Editing a nanobody against a Periconia EthD domain-containing protein

The target is an EthD domain-containing protein from Periconia: MSSSPTTPGLIITLLVKRKPNLTFNETYLHETHIPLVEKHWGPHGLINRTAARVLDETSEYAYSITMTWDSEEAWMKAAQDEEGMRSVREDVGGVTDGEVILIIGKVL

The starting nanobody, numbered sequentially along its chain, is: QVQLQESGGGLVQAGGSLRLSCAASGSTPNLLLMGWYRQAPGKQREFVAISGLTKTEYAGSVKGRFTISRDNAKNTVYLQMNSLEPEDTAVYYCNVLKAFERYWGQGTQVTVSA

The structures and binding effects described here may be plausible, but all are computed and none is measured.

The first candidate changes binder leucine 32 to glycine, leucine 53 to phenylalanine and glutamate 57 to leucine. It outperforms the start in silico and becomes the template, the design that receives further edits. Leu57 trades a salt bridge to target Lys77 and a hydrogen bond to Gln80 for packing against Glu73, Met76 and Lys77. Phe53 reaches target Trp75, while position 32 loses its contacts. The added packing may outweigh these losses.

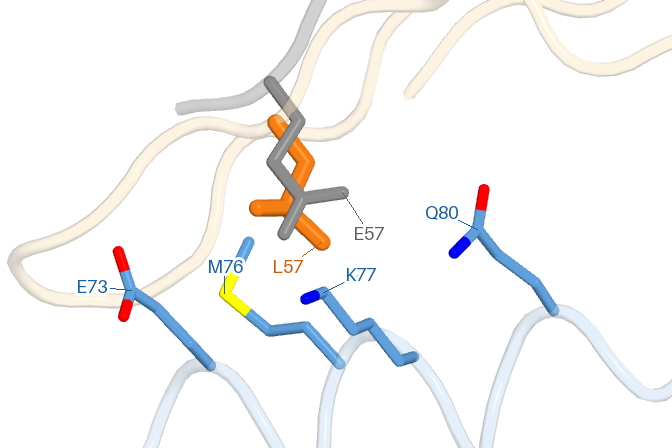
Glutamate 57 to leucine, with the old side chain gray, the new one orange, and target Glu73, Met76, Lys77 and Gln80 blue. Throughout, dashed lines are the polar contacts of just the one model drawn; the text goes by what most predictions agree on, which may be fewer bonds.

Changing glycine 52 to leucine, phenylalanine 53 to leucine and arginine 102 to glycine is expected to hurt greatly. Leu52 meets target Met76, but position 53 loses target Trp75, Ile104 and its backbone hydrogen bond to Glu72. Gly102 drops the bond to target Ala79. The template stands.

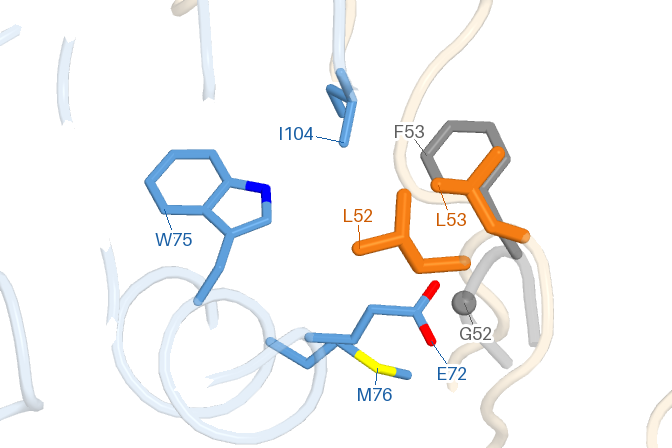
Phenylalanine 53 to leucine and glycine 52 to leucine, near target Glu72, Trp75 and Met76.

The next candidate, with phenylalanine 53 to glycine, alanine 99 to leucine and phenylalanine 100 to tyrosine, underperforms badly in silico. Phe100 sits among target Leu14, Trp41, Met85, Arg89 and Leu102, whereas Tyr100 reaches only Arg89 and Val92. This largely nonpolar pocket may disfavor a hydroxyl, though Gly53 also loses its packing.

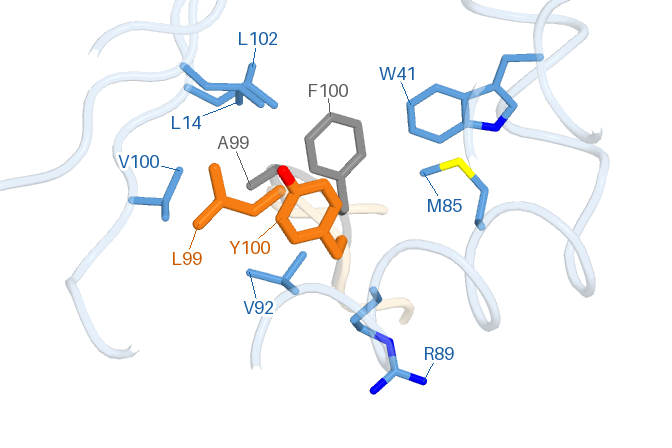
Phenylalanine 100 to tyrosine and alanine 99 to leucine, near target Trp41, Met85 and Leu102.

Together, glycine 32 to leucine, glutamate 101 to tryptophan and arginine 102 to histidine are expected to enhance affinity, and they enter the template. Leu32 regains target Trp75, Leu102 and Ile104. Trp101 gives up a salt bridge but still lies against target Arg89. His102 keeps the hydrogen bond to the backbone of target Ala79 and adds contact with Glu82 and Met85. Again, packing seems to compensate for lost charge pairing.

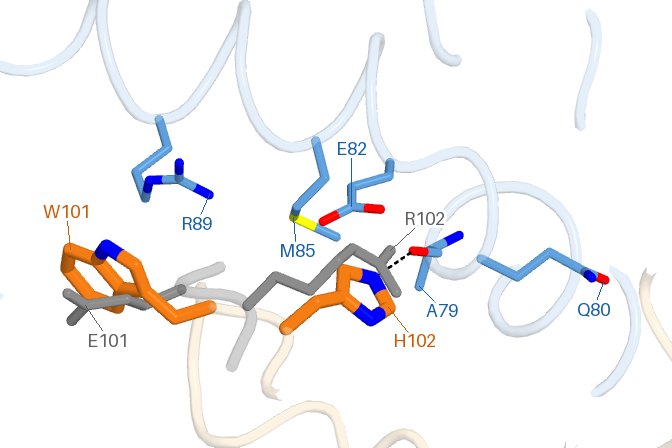
Arginine 102 to histidine and glutamate 101 to tryptophan, near target Ala79, Glu82 and Arg89.

A candidate with leucine 31 to isoleucine, threonine 54 to leucine and alanine 99 to methionine outperforms the template in silico and replaces it. Leu54 loses threonine's side-chain hydrogen bond to target Glu72, keeps the backbone one, and rests against Glu72 and Lys106. Met99 extends to target Val100 and Leu102, where alanine only grazed the latter. Position 31 makes no lasting contact either way, so the other edits are likelier contributors.

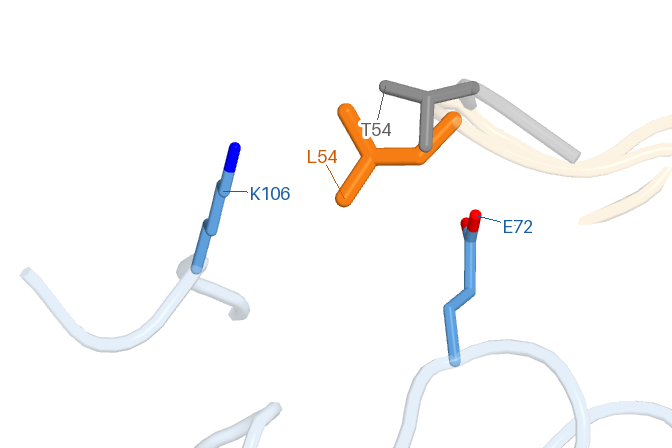
Threonine 54 to leucine, beside target Glu72 and Lys106.

Editing phenylalanine 53 to aspartate, threonine 56 to aspartate and leucine 57 to isoleucine is expected to reduce affinity sharply. Asp53 loses target Ile104 and puts a negative charge beside Glu72, which probably repels it. Asp56 finds no stable partner, and Ile57 slips away from target Lys77.

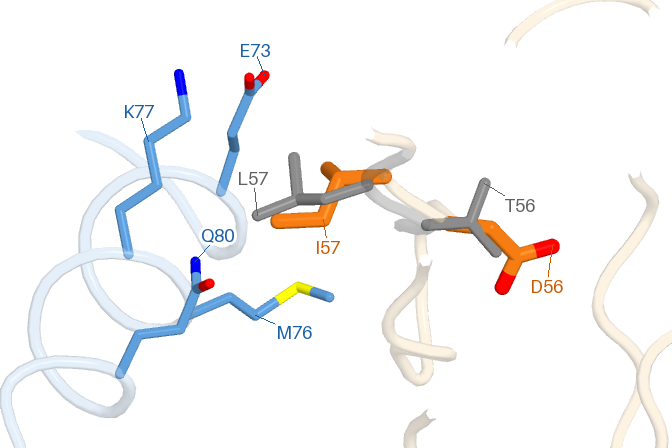
Leucine 57 to isoleucine and threonine 56 to aspartate, near target Glu73, Met76 and Lys77.

With glycine 52 to leucine, leucine 54 to alanine and histidine 102 to tryptophan, the candidate roughly matches the template in silico and is not adopted. Leu52 nestles among target Glu72, Trp75, Met76 and Ile104, but binder positions 53 and 54 lose their backbone bonds to Glu72. Trp102 preserves the bond to target Ala79. Gains and losses may cancel.

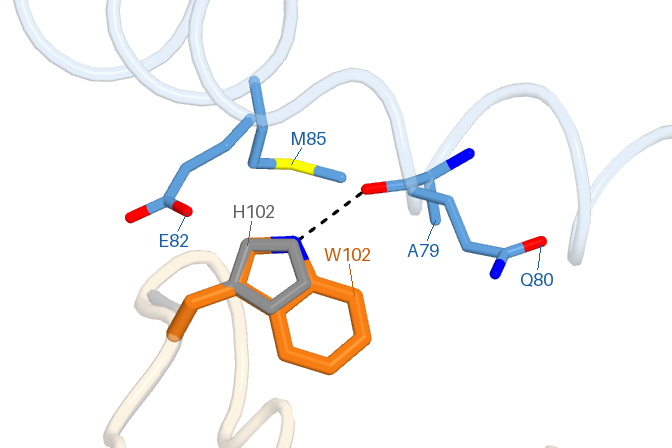
Histidine 102 to tryptophan, beside target Ala79, Gln80, Glu82 and Met85.

Combining leucine 57 to arginine, phenylalanine 100 to glycine and histidine 102 to glycine is expected to hurt severely. Gly100 vacates the nonpolar pocket, and Gly102 loses target Ala79 and Glu82. Arg57 gains a hydrogen bond to target Gln80 but brings positive charge close to Lys77. Any of these edits could contribute.

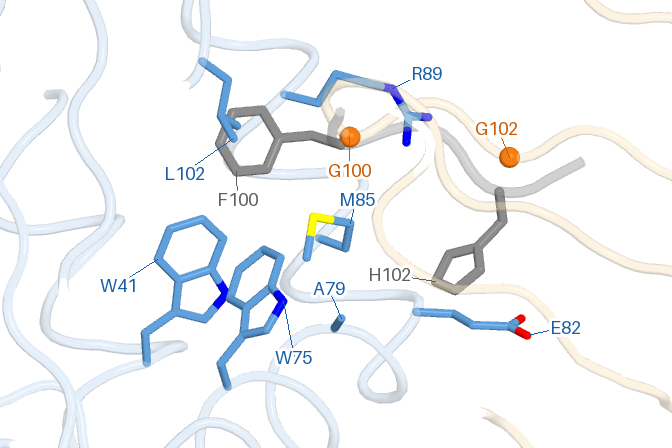
Phenylalanine 100 to glycine and histidine 102 to glycine, near target Trp41, Ala79 and Glu82.

Next come leucine 57 to isoleucine, leucine 97 to glycine and phenylalanine 100 to leucine, which underperform by a wide margin in silico. Ile57 keeps the same neighbors, but Gly97 loses target Trp75. Leu100 still touches target Trp41 and Met85 while missing Leu14, Trp75 and Leu102, suggesting that the pocket needs size and shape as well as hydrophobicity.

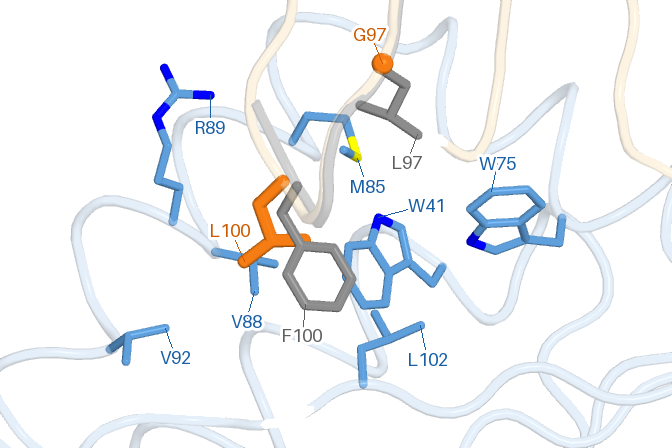
Phenylalanine 100 to leucine and leucine 97 to glycine, near target Trp41, Trp75 and Met85.

Changing asparagine 95 to histidine, phenylalanine 100 to isoleucine and tryptophan 101 to glutamine is expected to reduce affinity greatly. His95 makes no lasting contact, and Gln101 adds a hydrogen bond to target Arg89. Ile100 retains only target Met85 and Arg89, so an underfilled pocket is again a likely cause.

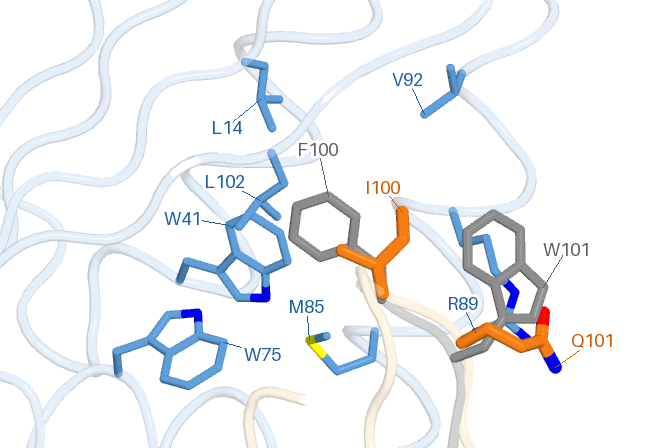
Phenylalanine 100 to isoleucine and tryptophan 101 to glutamine, near target Trp41, Met85 and Arg89.

The candidate carrying leucine 32 to phenylalanine, glycine 52 to serine and methionine 99 to leucine underperforms in silico. Phe32 adds target Ile104, and Ser52 hydrogen-bonds to target Glu72. However, Leu99 loses most of methionine's packing, and binder Asn30 and Lys55 lose hydrogen bonds to target Leu102 and Glu72, respectively. These mixed changes do not settle the cause.

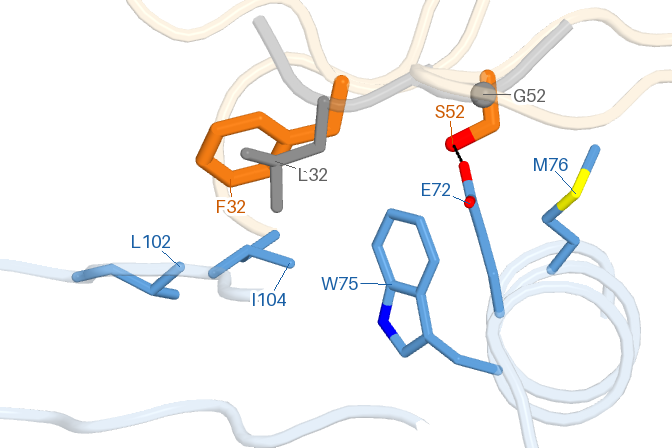
Leucine 32 to phenylalanine and glycine 52 to serine, near target Glu72, Trp75 and Ile104.

As a set, leucine 33 to phenylalanine, phenylalanine 53 to methionine and leucine 97 to valine are expected to hurt. Phe33 spreads from target Met76 onto Glu72, Trp75 and Ala79, and Met53 preserves the existing contacts. The shorter Val97 no longer reaches target Trp75, which may matter more than the new ring's gains.

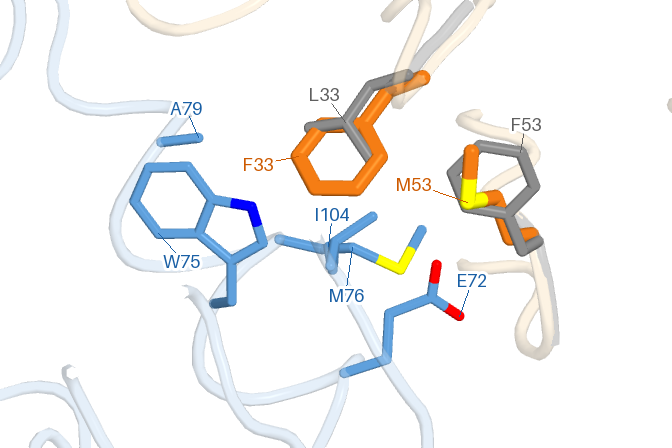
Leucine 33 to phenylalanine and phenylalanine 53 to methionine, near target Trp75, Met76 and Ile104.

With leucine 33 to tyrosine, lysine 55 to valine and histidine 102 to phenylalanine, the design underperforms the template in silico. Tyr33 hydrogen-bonds to target Glu72 and Trp75, and Val55 meets target Glu73 and Met76. Yet binder Leu32 and Leu97 lose Trp75, perhaps displaced by the tyrosine, and Phe102 lacks histidine's bond to target Ala79.

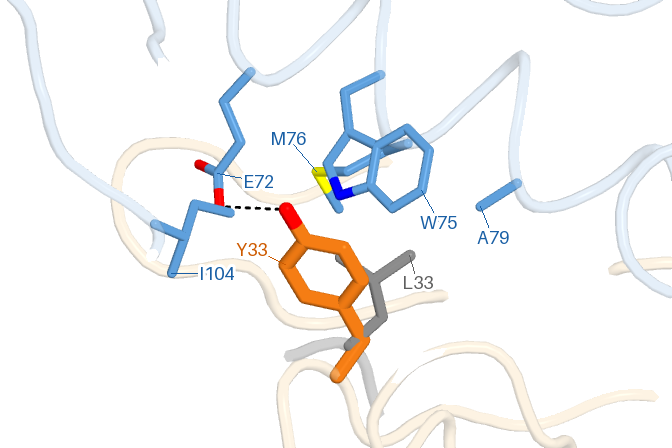
Leucine 33 to tyrosine, beside target Glu72, Trp75 and Met76.

Editing serine 51 to alanine, leucine 57 to tryptophan and phenylalanine 100 to aspartate is expected to reduce affinity steeply. Asp100 keeps only target Arg89, plausibly because a short, charged side chain suits the nonpolar pocket poorly. Trp57 loses target Glu73 and Met76, while position 51 stays peripheral.

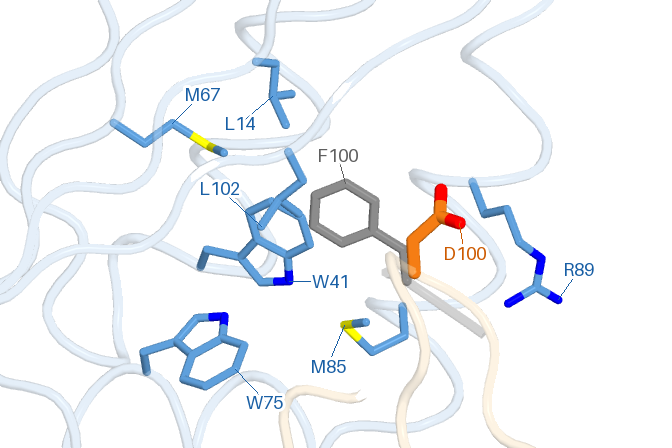
Phenylalanine 100 to aspartate, with target Leu14, Trp41, Trp75 and Arg89.

The combination of leucine 54 to threonine, leucine 57 to isoleucine and methionine 99 to leucine is expected to make little difference, and the template stays. Thr54 exchanges packing for a side-chain hydrogen bond to target Glu72, and Ile57 keeps leucine's partners. Leu99 only brushes target Leu102, so methionine's reach appears dispensable in this setting.

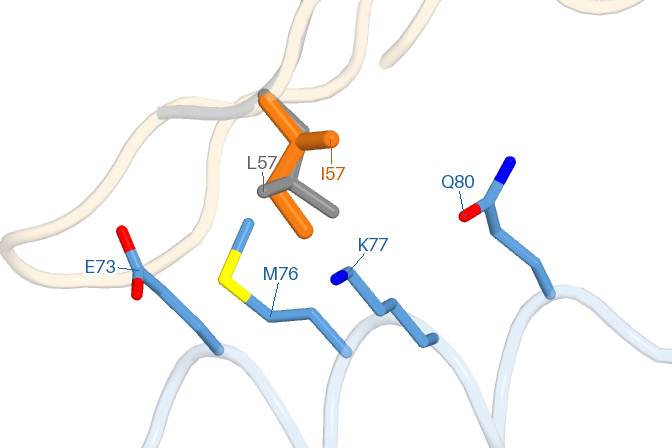
Leucine 57 to isoleucine, beside target Glu73, Met76 and Lys77.

A candidate with serine 51 to valine, glycine 52 to arginine and methionine 99 to glycine underperforms heavily in silico. Arg52 forms a salt bridge with target Glu72, but binder Phe53 and Leu54 lose their backbone bonds to it, suggesting that the bulky arginine disturbs the loop. Gly99 loses target Val100 and Leu102, and Val51 remains at the fringe.

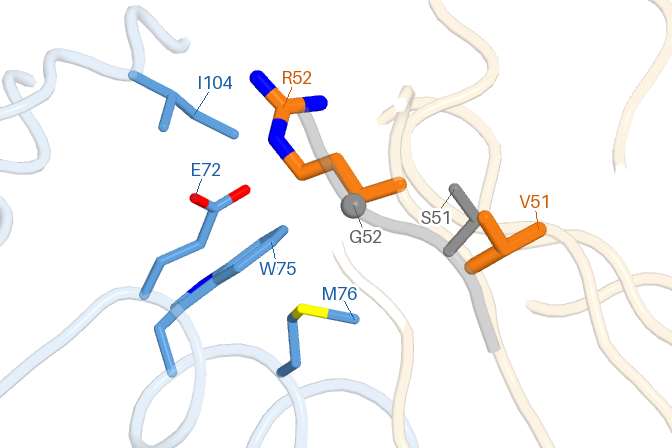
Glycine 52 to arginine and serine 51 to valine, near target Glu72, Trp75 and Met76.

The best design is the fifth candidate, which far outperforms the start in silico. It carries Ile31, Phe53, Leu54, Leu57, Met99, Trp101 and His102, with the original Leu32 restored: QVQLQESGGGLVQAGGSLRLSCAASGSTPNILLMGWYRQAPGKQREFVAISGFLKTLYAGSVKGRFTISRDNAKNTVYLQMNSLEPEDTAVYYCNVLKMFWHYWGQGTQVTVSA

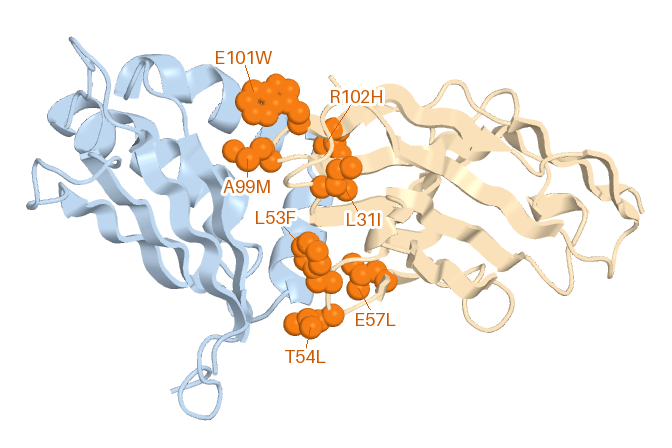
The final complex, with the target pale blue, the binder pale orange and side chains that differ from the start as orange spheres.

The predictions favor broad nonpolar packing secured by hydrogen bonds involving the backbone, although grouped edits leave each position's role an inference. The clearest preference is for phenylalanine at binder position 100, in the pocket lined by target Leu14, Trp41, Trp75, Met85 and Leu102. Every candidate with a smaller, hydroxylated or charged residue there fares far worse. Nearby, the predictions favor Leu32 and Leu97 against target Trp75, Met99 or possibly leucine near target Leu102, Trp101 against target Arg89, and a donor such as His102 for the backbone of target Ala79.

Along the target helix bearing Glu72 and Met76, they favor binder Phe53, leucine or threonine at 54, leucine or isoleucine at 57, and intact backbone bonds from positions 53 to 55 to Glu72. No candidate replacing binder Gly52 improves on its template. The predictions argue against aromatic rings at binder position 33, like charges beside target Glu72 or Lys77, and glycine at binder positions 53, 97, 99, 100 or 102.